The binder covers a patch of the cell wall synthesis protein Wag31, from Pseudonocardiaceae, where an aromatic-rich loop runs between helices bearing both acidic and basic side chains. The target sequence may represent just one domain of the protein. All structures and binding effects described here are computed, and none is measured.

Target sequence: MTPEDVRDVTFSRALLSKNSYDEAAVDAFLDRIEATLRGEDTLTPDDVRAAYFPHPGVGRRGYTKDEVDEFLDKVMAALDAR

Starting antibody Fv: VH: QVQLVQSGAEVKKPGSSVKVSCKASGGTSSLSIISWVRQAPGQGLEWMGWINVYRGYTNYAQKFQGRVIITADESSNTAYMELNSLKSEDTAVYYCAKNHYNSSDPDYYLPGNGLAIWGQGTMVTVSS VL: DIVLTQTPLSLPVSLGDQASISCRSSQSLLNSNGNTYFHWYLQKPGQSPKLLIYKVSNRASGVPDRFSGSGSGTDFTLKISRVEAEDLGVYFCSQAVSNTPYTFGAGTKLELK

Predicted structure:
Amino acid sequence: MTPEDVRDVTFSRALLSKNSYDEAAVDAFLDRIEATLRGEDTLTPDDVRAAYFPHPGVGRRGYTKDEVDEFLDKVMAALDAR
Amino acid sequence: QVQLVQSGAEVKKPGSSVKVSCKASGGTSSLSIISWVRQAPGQGLEWMGWINVYRGYTNYAQKFQGRVIITADESSNTAYMELNSLKSEDTAVYYCAKNHYNSSDPDYYLPGNGLAIWGQGTMVTVSS
Amino acid sequence: DIVLTQTPLSLPVSLGDQASISCRSSQSLLNSNGNTYFHWYLQKPGQSPKLLIYKVSNRASGVPDRFSGSGSGTDFTLKISRVEAEDLGVYFCSQAVSNTPYTFGAGTKLELK
Repeated sequence: MTPEDVRDVTFSRALLSKNSYDEAAVDAFLDRIEATLRGEDTLTPDDVRAAYFPHPGVGRRGYTKDEVDEFLDKVMAALDAR
Repeated sequence: QVQLVQSGAEVKKPGSSVKVSCKASGGTSSLSIISWVRQAPGQGLEWMGWINVYRGYTNYAQKFQGRVIITADESSNTAYMELNSLKSEDTAVYYCAKNHYNSSDPDYYLPGNGLAIWGQGTMVTVSS
Repeated sequence: DIVLTQTPLSLPVSLGDQASISCRSSQSLLNSNGNTYFHWYLQKPGQSPKLLIYKVSNRASGVPDRFSGSGSGTDFTLKISRVEAEDLGVYFCSQAVSNTPYTFGAGTKLELK
């Protein structure tokens, strides 16, 4: 996994807020993941496990939970291998 | 304000197990990260672990690894802590606690911001 | 594990006194992101712990301004400018650094002389 893989990742948006994550929170965490892969930050696999993203506000879409979680599992594996 | 309400006091024999519940209620409250902390009589606080309810991960203090199981049920807004193979030194008050949340904090998506909301505690007594 | 050492373990006071409680960590609690995951709790007799101060110096909701936290790296201080009866109890310092078990100091009992 490269920093570019993180920069370029996309997620579909979910219609039900309980099945989605707030986009701004996920985007902020992805920025830290990208920086970590560049050697500019120090996130660990445990930080990725502990990350919590609120649901979007009522009537707003967010990133599909399962897609974000699947990507973060790949991030955890990449950070473990370093 | 969210509130955490725990199950009642228990008396257990050595070698048995206990399962303490922690239900979140009040307004728009939901479980997110729930920690379990215990306090032996006259002693300090000891962190046991946490669960990330949405992502399904747990993190246990090494002292309790293999004896503690932390679970949650999102539909009932309830977290559980089960401690197996009880010994007399496990006699303590067991607390559940929820992280401090402030969306203005740059790390609000991580659990390290302190435990702002605590359950009332559950006394577990292990005696022969 | 990160060890937190509180001093003193017992602090006798008269109401209206200033009080100062120290906590020292076995290693720096400064994260590379600039945050310091160090907190103070008060446990009054018969009650659950309550968060007083989070991330060194931020007062939790409802905490009076007579409580202040300071410090950096390994050395931290909680100060109470004028002790009131509701301030009596046991104060715990705590750290929540990722990748290590969260730990607490042994506690400081603030009590009347």

Binder residues are labelled HC (heavy chain) or LC (light chain) and numbered sequentially along each chain; unlabelled residues belong to the target. Each variant is compared with the baseline, the best design up to that point.

## Variant 1: HC 32 and 54

HC Ser32Tyr in CDR-H1 and HC Tyr54Thr in CDR-H2 replace residues that both rest against Tyr52. The pair is predicted to improve binding and enters the baseline.

HC Tyr32 keeps that contact, while HC Thr54 only grazes Tyr21, Tyr52 and Lys65. HC Tyr101 now reaches Tyr52, and HC Leu110 meets Asp47. Moving the ring may suit Tyr52 better, but neither mutation is tested alone.

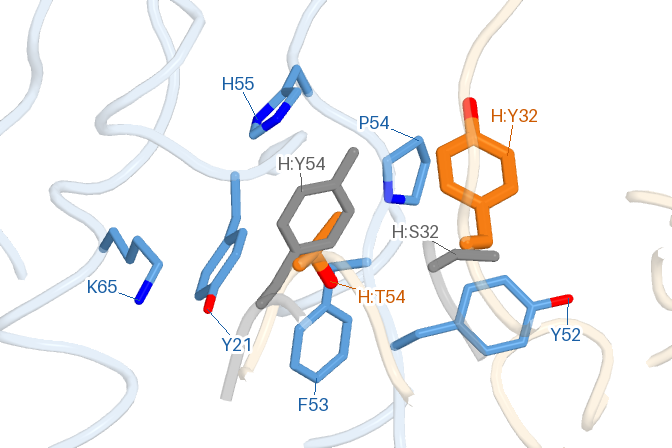
HC Tyr54Thr and HC Ser32Tyr near Tyr21, Tyr52 and Lys65, with old side chains gray, new ones orange and target residues blue. Throughout, dashed lines are the polar contacts of just the one model drawn; a bond that most other predictions lack is treated as absent in the text.

## Variant 2: HC 54, 107 and 108

HC Thr54Trp joins two CDR-H3 mutations, HC Asp107Gln and HC Tyr108Val. HC Thr54 makes the light contacts just described, HC Asp107 brushes Arg32, and HC Tyr108 lies against Ala25. This variant underperforms in silico.

The model cannot place it reliably. Added bulk, a lost charge or a lost ring could each be responsible.

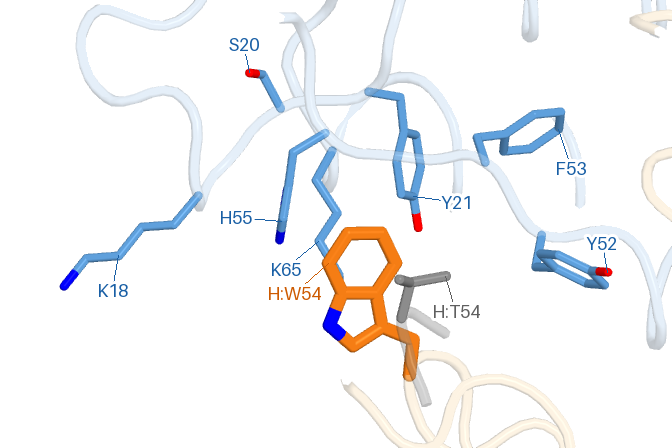
HC Thr54Trp with Tyr21, Tyr52, His55 and Lys65.

## Variant 3: HC 57

HC Tyr57Ser shrinks a CDR-H2 side chain that leans on Arg49. The predicted effect is positive, and the serine is kept.

It hydrogen-bonds to the Arg49 backbone. HC Thr54 also settles against Tyr52 and His55 and bonds to the Phe53 backbone, although HC Tyr109 leaves Ala28. The smaller residue probably lets CDR-H2 sit closer to the target loop.

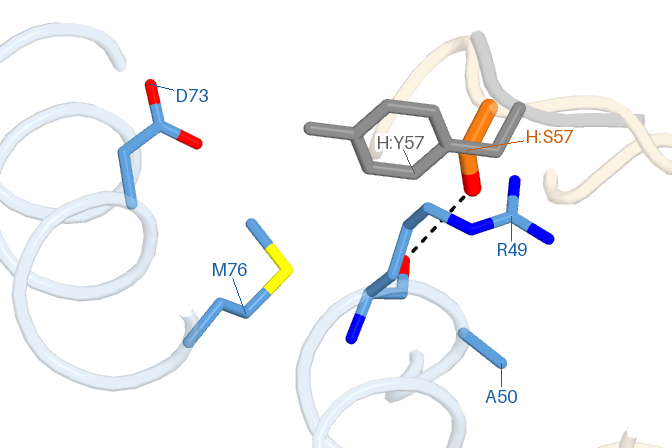
HC Tyr57Ser with Arg49, Ala50 and Asp73.

## Variant 4: HC 54, 109 and 111

The mutations are HC Thr54Tyr, HC Tyr109Phe and HC Pro111Ser. Besides its loop contacts, HC Thr54 bonds through its backbone to Lys65. HC Tyr109 touches Phe29, hydrogen-bonds to Arg32 and pairs backbones with Tyr52, while HC Pro111 covers Ala50. By the model, the variant is far less likely to bind.

HC Tyr54 lies along Phe53 to His55 without the threonine's hydrogen bonds. HC Phe109 keeps the backbone pairing but cannot bond to Arg32, and HC Ser111 hardly reaches Ala50. Any of these losses may contribute.

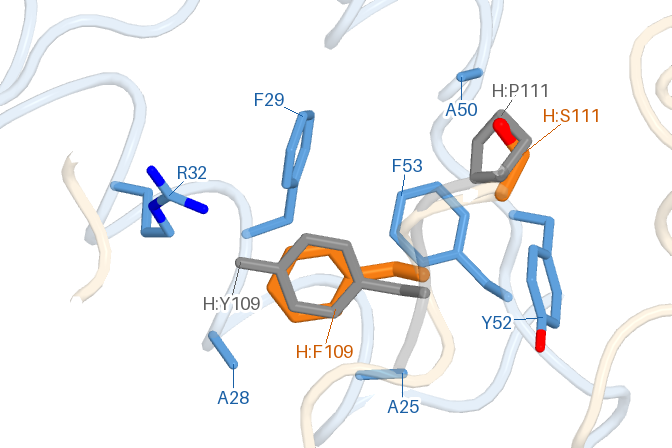
HC Tyr109Phe and HC Pro111Ser with Phe29, Arg32, Ala50 and Tyr52.

## Variant 5: HC 54 and 59

HC Thr54Ile removes the hydroxyl that bonds to Phe53, and HC Asn59Lys replaces a CDR-H2 residue skimming Arg49. The result is inferior by the score.

HC Lys59 forms a salt bridge with Asp46, but HC Ile54 retains only the backbone bond to Lys65. The new ion pair apparently does not offset the looser hold on the loop.

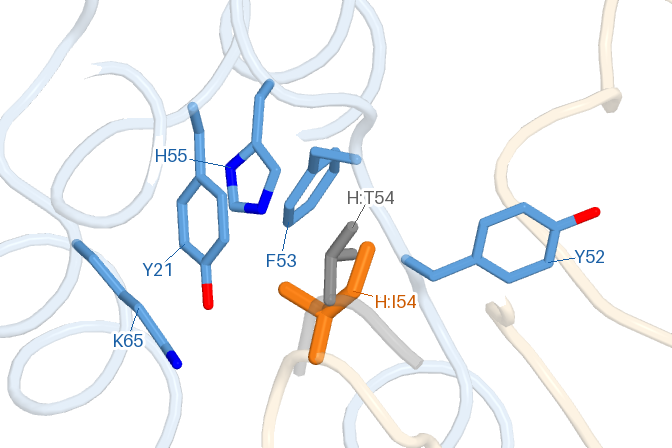
HC Thr54Ile with Tyr52, Phe53, His55 and Lys65.

## Variant 6: HC 30, 54 and 108

HC Ser30Tyr, HC Thr54Tyr and HC Tyr108Lys alter, respectively, a hydrogen-bond partner of Tyr52, the threonine bonded to Phe53 and Lys65, and a ring now only grazing Ala25. Together they are predicted to impair binding severely.

HC Tyr30 finds no stable partner, and HC Lys108 bonds to Tyr52 through its backbone. HC Tyr54 spans Tyr52 to His55 without hydrogen bonds, while HC Arg55 slips off Tyr21 and Phe53. The added rings may displace CDR-H2.

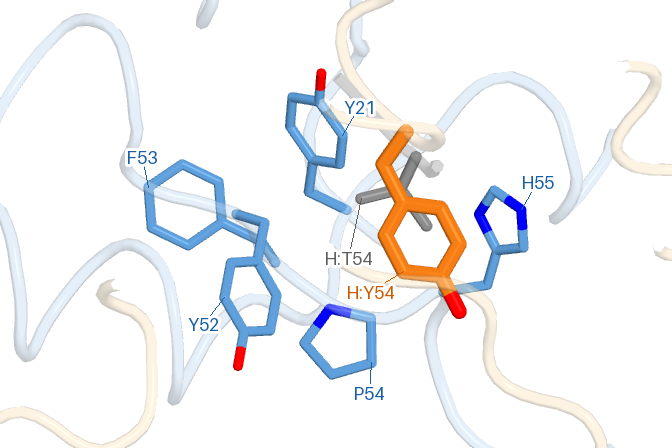
HC Thr54Tyr with Tyr21 and the loop from Tyr52 to His55.

## Variant 7: HC 54, 59 and 108

HC Thr54Pro changes the same loop-bound threonine, while HC Asn59Gly and HC Tyr108Asp replace light contacts with Arg49 and Ala25. The predicted effect is strongly negative.

No dependable binding position emerges. Proline lacks a hydroxyl and restricts the backbone, which could disturb CDR-H2, though the other mutations may share the cost.

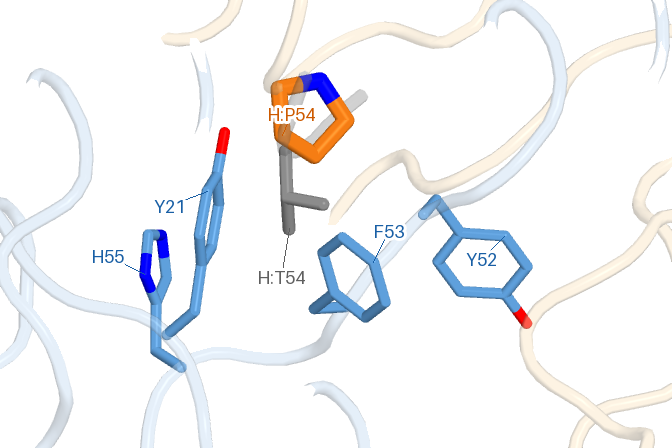
HC Thr54Pro with Tyr52, Phe53 and His55.

## Variant 8: HC 55

HC Arg55Gly removes a CDR-H2 side chain that lies against Tyr21 and Phe53, bonds to the Val48 and Ala51 backbones, and forms a salt bridge with Asp69. The variant underperforms badly in silico.

Its placement becomes uncertain. Arginine offers a long stem for packing and a charged tip for hydrogen bonding, and this single mutation suggests that it anchors the interface.

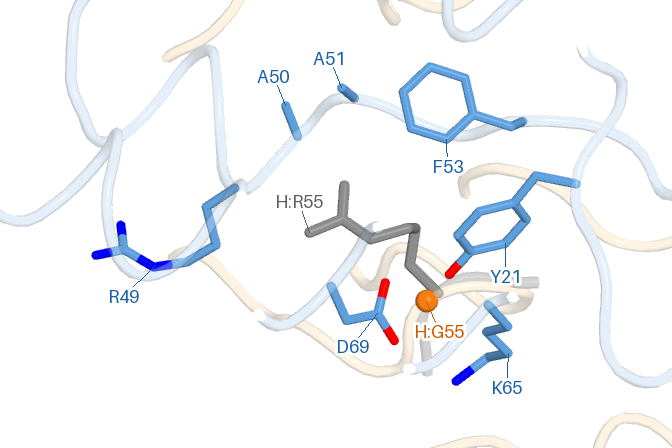
HC Arg55Gly with Tyr21, Ala51, Phe53 and Asp69.

## Variant 9: HC 30 and 108, LC 96

HC Ser30Asp and HC Tyr108Trp accompany LC Ala96Gly in CDR-L3. The serine bonds to Tyr52, the tyrosine brushes Ala25, and the alanine has no steady contact. This combination is superior by the score and becomes the baseline.

HC Trp108 sits more fully on Ala25, and HC Tyr109 gains packing with Arg32 and Ala51. HC Asp30 only skims Tyr52, and LC Gly96 stays clear of the target. The broader ring plausibly helps cover the helix, but its share is not isolated.

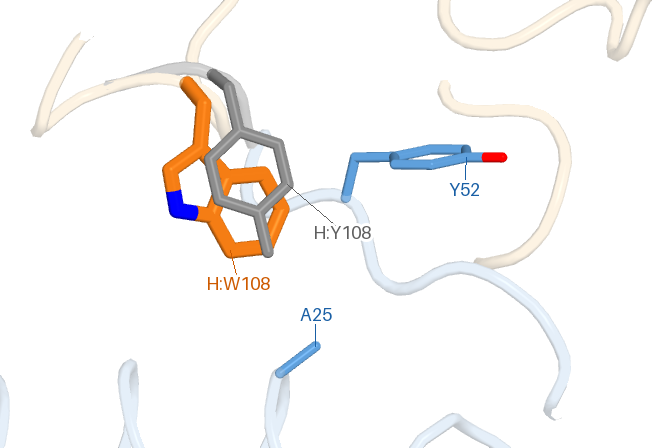
HC Tyr108Trp with Ala25 and Tyr52.

## Variant 10: HC 50 and 54, LC 99

HC Trp50Tyr, HC Thr54Trp and LC Asn99Tyr replace contacts with Ala50, the Tyr52 to His55 loop and Asp46, respectively. The model rates binding as much less likely.

As in the earlier variant containing HC Trp54, the complex cannot be modelled with confidence. Crowding there is a reasonable suspicion, although other mutations are present both times.

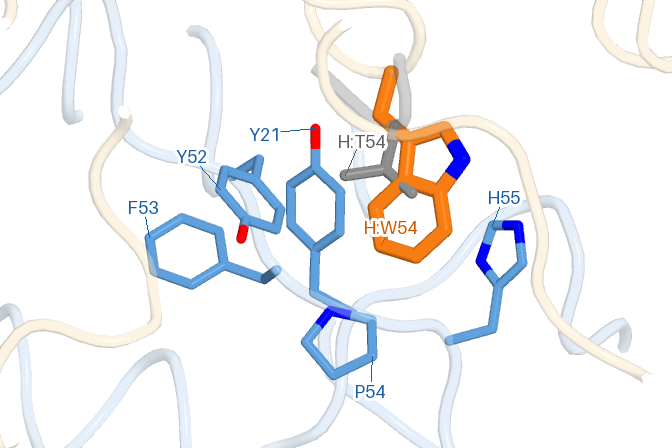
HC Thr54Trp with Tyr52, Phe53, Pro54 and His55.

## Variant 11: HC 59 and 106, LC 97

HC Asn59Asp, HC Pro106Ser and LC Val97Asp all change residues without steady target contacts. The variant outperforms the baseline in silico, and all three carry forward.

HC Asp59 just reaches Arg49, HC Ser106 grazes Arg32, and LC Asp97 remains out of steady contact. Elsewhere, HC Ile33 regains Tyr52, HC Trp108 meets Pro54, and HC Leu110 meets Ala51. Charge attraction or a relaxed CDR-H3 could help, but the contacts do not settle the cause.

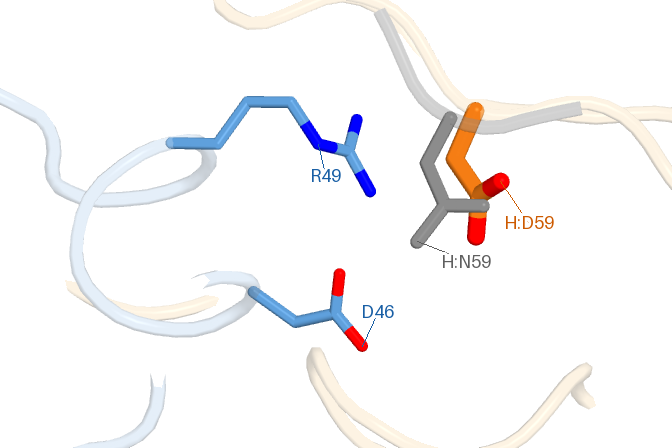
HC Asn59Asp with Asp46 and Arg49.

## Variant 12: HC 106, 110 and 111

HC Ser106Thr, HC Leu110Ile and HC Pro111Gln all fall in CDR-H3. The serine brushes Arg32, the leucine spans Asp47, Ala50 and Ala51, and the proline rests on Ala50. These mutations are predicted to impair binding.

HC Thr106 gains a backbone bond to Arg32, and HC Gln111 bonds to the Ala50 backbone. HC Ile110, however, keeps only a faint touch on Asp47. Losing leucine's fit over the alanines may outweigh the new bonds.

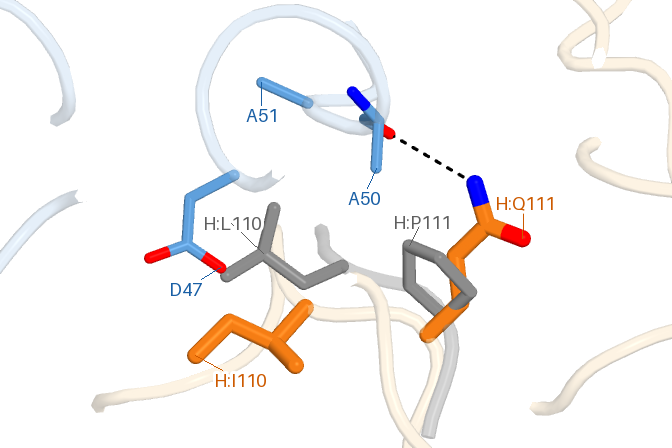
HC Leu110Ile and HC Pro111Gln with Asp47, Ala50 and Ala51.

## Variant 13: HC 33 and 109, LC 33

HC Ile33Pro and HC Tyr109Ile join LC Asn33Tyr in CDR-L1. HC Ile33 touches Tyr52, HC Tyr109 engages Phe29, Arg32 and Tyr52, and LC Asn33 skims Thr42. The variant is far inferior by the score.

HC Pro33 still meets Tyr52, and LC Tyr33 reaches Arg32. HC Ile109 nestles among Ala25, Phe29, Ala51 and Phe53 and keeps the backbone pairing but, like phenylalanine, loses the Arg32 bond. That loss may matter, as may the weaker CDR-H2 hold on Arg49.

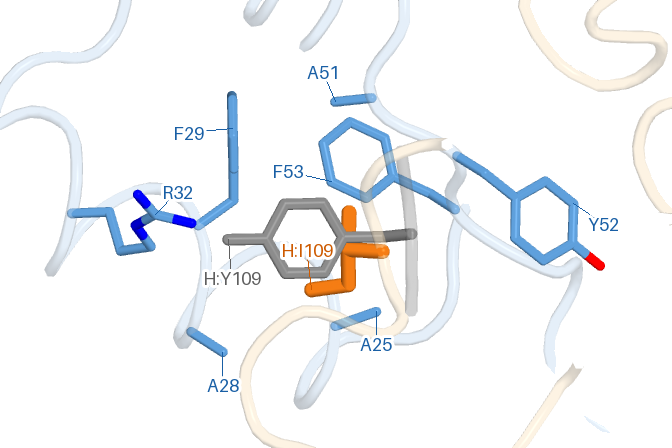
HC Tyr109Ile with Ala25, Phe29, Arg32 and Phe53.

## Variant 14: LC 98

LC Ser98Arg replaces a small CDR-L3 residue hydrogen-bonded to Asp47. Its predicted effect is sharply negative.

The arginine forms a salt bridge with Asp47, yet LC Asn99 loses Thr44 and HC Leu110 loses Ala51. The long side chain seems to gain its partner by displacing its neighbours.

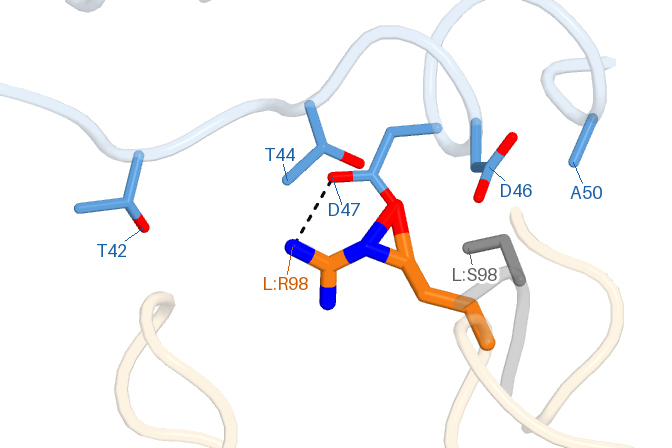
LC Ser98Arg with Thr44, Asp46 and Asp47.

## Variant 15: HC 30, 55 and 110

HC Asp30Ser, HC Arg55Trp and HC Leu110Met change a light contact with Tyr52, the arginine paired with Asp69, and the leucine over Ala50 and Ala51. In silico, the variant underperforms by a wide margin.

It has no reliable docked structure. Tryptophan cannot reproduce arginine's salt bridge, so HC 55 is the likeliest cause, consistent with the glycine result.

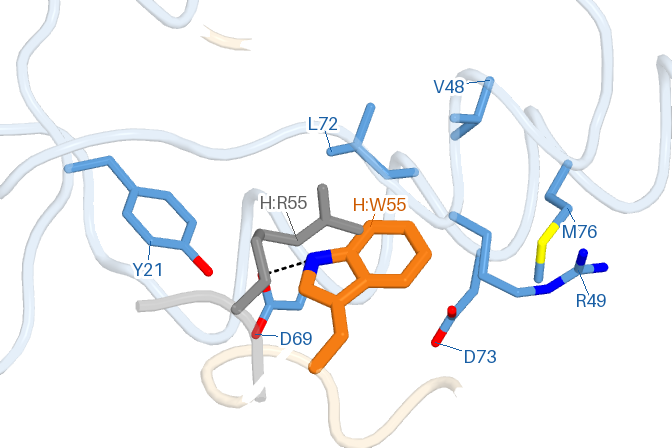
HC Arg55Trp with Tyr21, Val48 and Asp69.

## Variant 16: LC 33

LC Asn33Asp adds a negative charge to a residue that only brushes Thr42. This mutation is predicted to impair binding greatly.

The aspartate makes the same faint contact, while HC Ile33, HC Asn52 and HC Trp108 lose their packing against Tyr52. Repulsion from this acidic stretch of the target is possible, but the local contacts do not explain so large an effect.

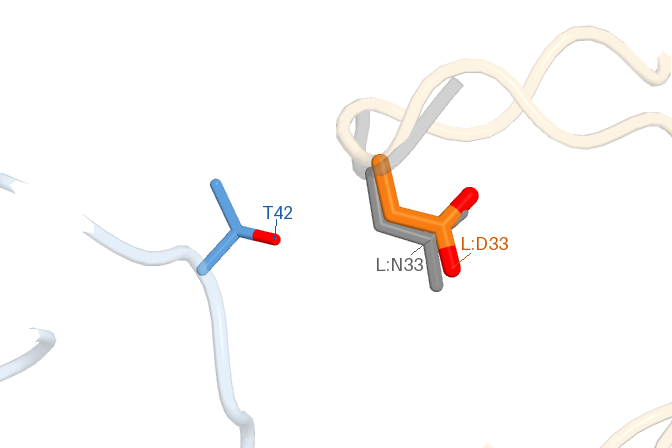
LC Asn33Asp with Thr42.

## The final design and the target's preferences

Variant 11 is the best design overall, far superior to the start by the score and with a confidently modelled interface. It carries HC Ser30Asp, HC Ser32Tyr, HC Tyr54Thr, HC Tyr57Ser, HC Asn59Asp, HC Pro106Ser, HC Tyr108Trp, LC Ala96Gly and LC Val97Asp.

Final sequence: VH: QVQLVQSGAEVKKPGSSVKVSCKASGGTSDLYIISWVRQAPGQGLEWMGWINVTRGSTDYAQKFQGRVIITADESSNTAYMELNSLKSEDTAVYYCAKNHYNSSDSDWYLPGNGLAIWGQGTMVTVSS VL: DIVLTQTPLSLPVSLGDQASISCRSSQSLLNSNGNTYFHWYLQKPGQSPKLLIYKVSNRASGVPDRFSGSGSGTDFTLKISRVEAEDLGVYFCSQGDSNTPYTFGAGTKLELK

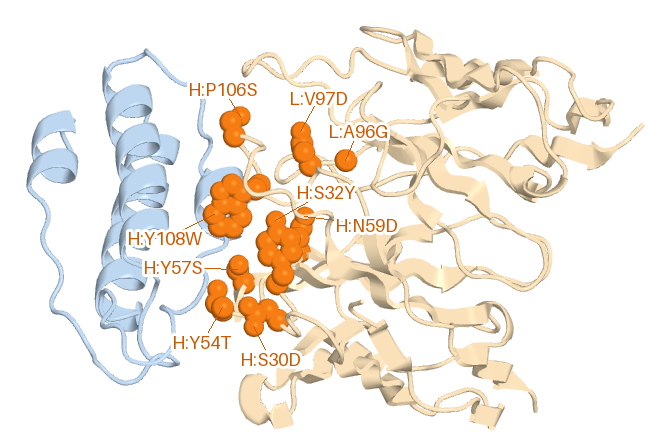
The final complex, with the target pale blue, the binder pale orange and side chains that differ from the start as orange spheres.

The predictions favor a close grip on the target from Asp47 to His55, including its exposed backbone. Single mutations give the clearest guidance: arginine at HC 55 to reach Asp69, a small serine at HC 57 beside Arg49, serine at LC 98 against Asp47, and neutral asparagine at LC 33.

Evidence from combined mutations is less certain. It favors threonine at HC 54 for bonding to the loop, aromatic rings at HC 32 and HC 108 around Tyr52, and tyrosine at HC 109 to touch Phe29 while bonding to Arg32. Leucine at HC 110 and proline at HC 111 supply nonpolar cover for the Ala50 and Ala51 patch.

The predictions disfavor losing HC Arg55, bulky residues or proline at HC 54, and an acid at LC 33. They also weigh against adding a salt bridge or hydrogen bond at the expense of the surrounding fit.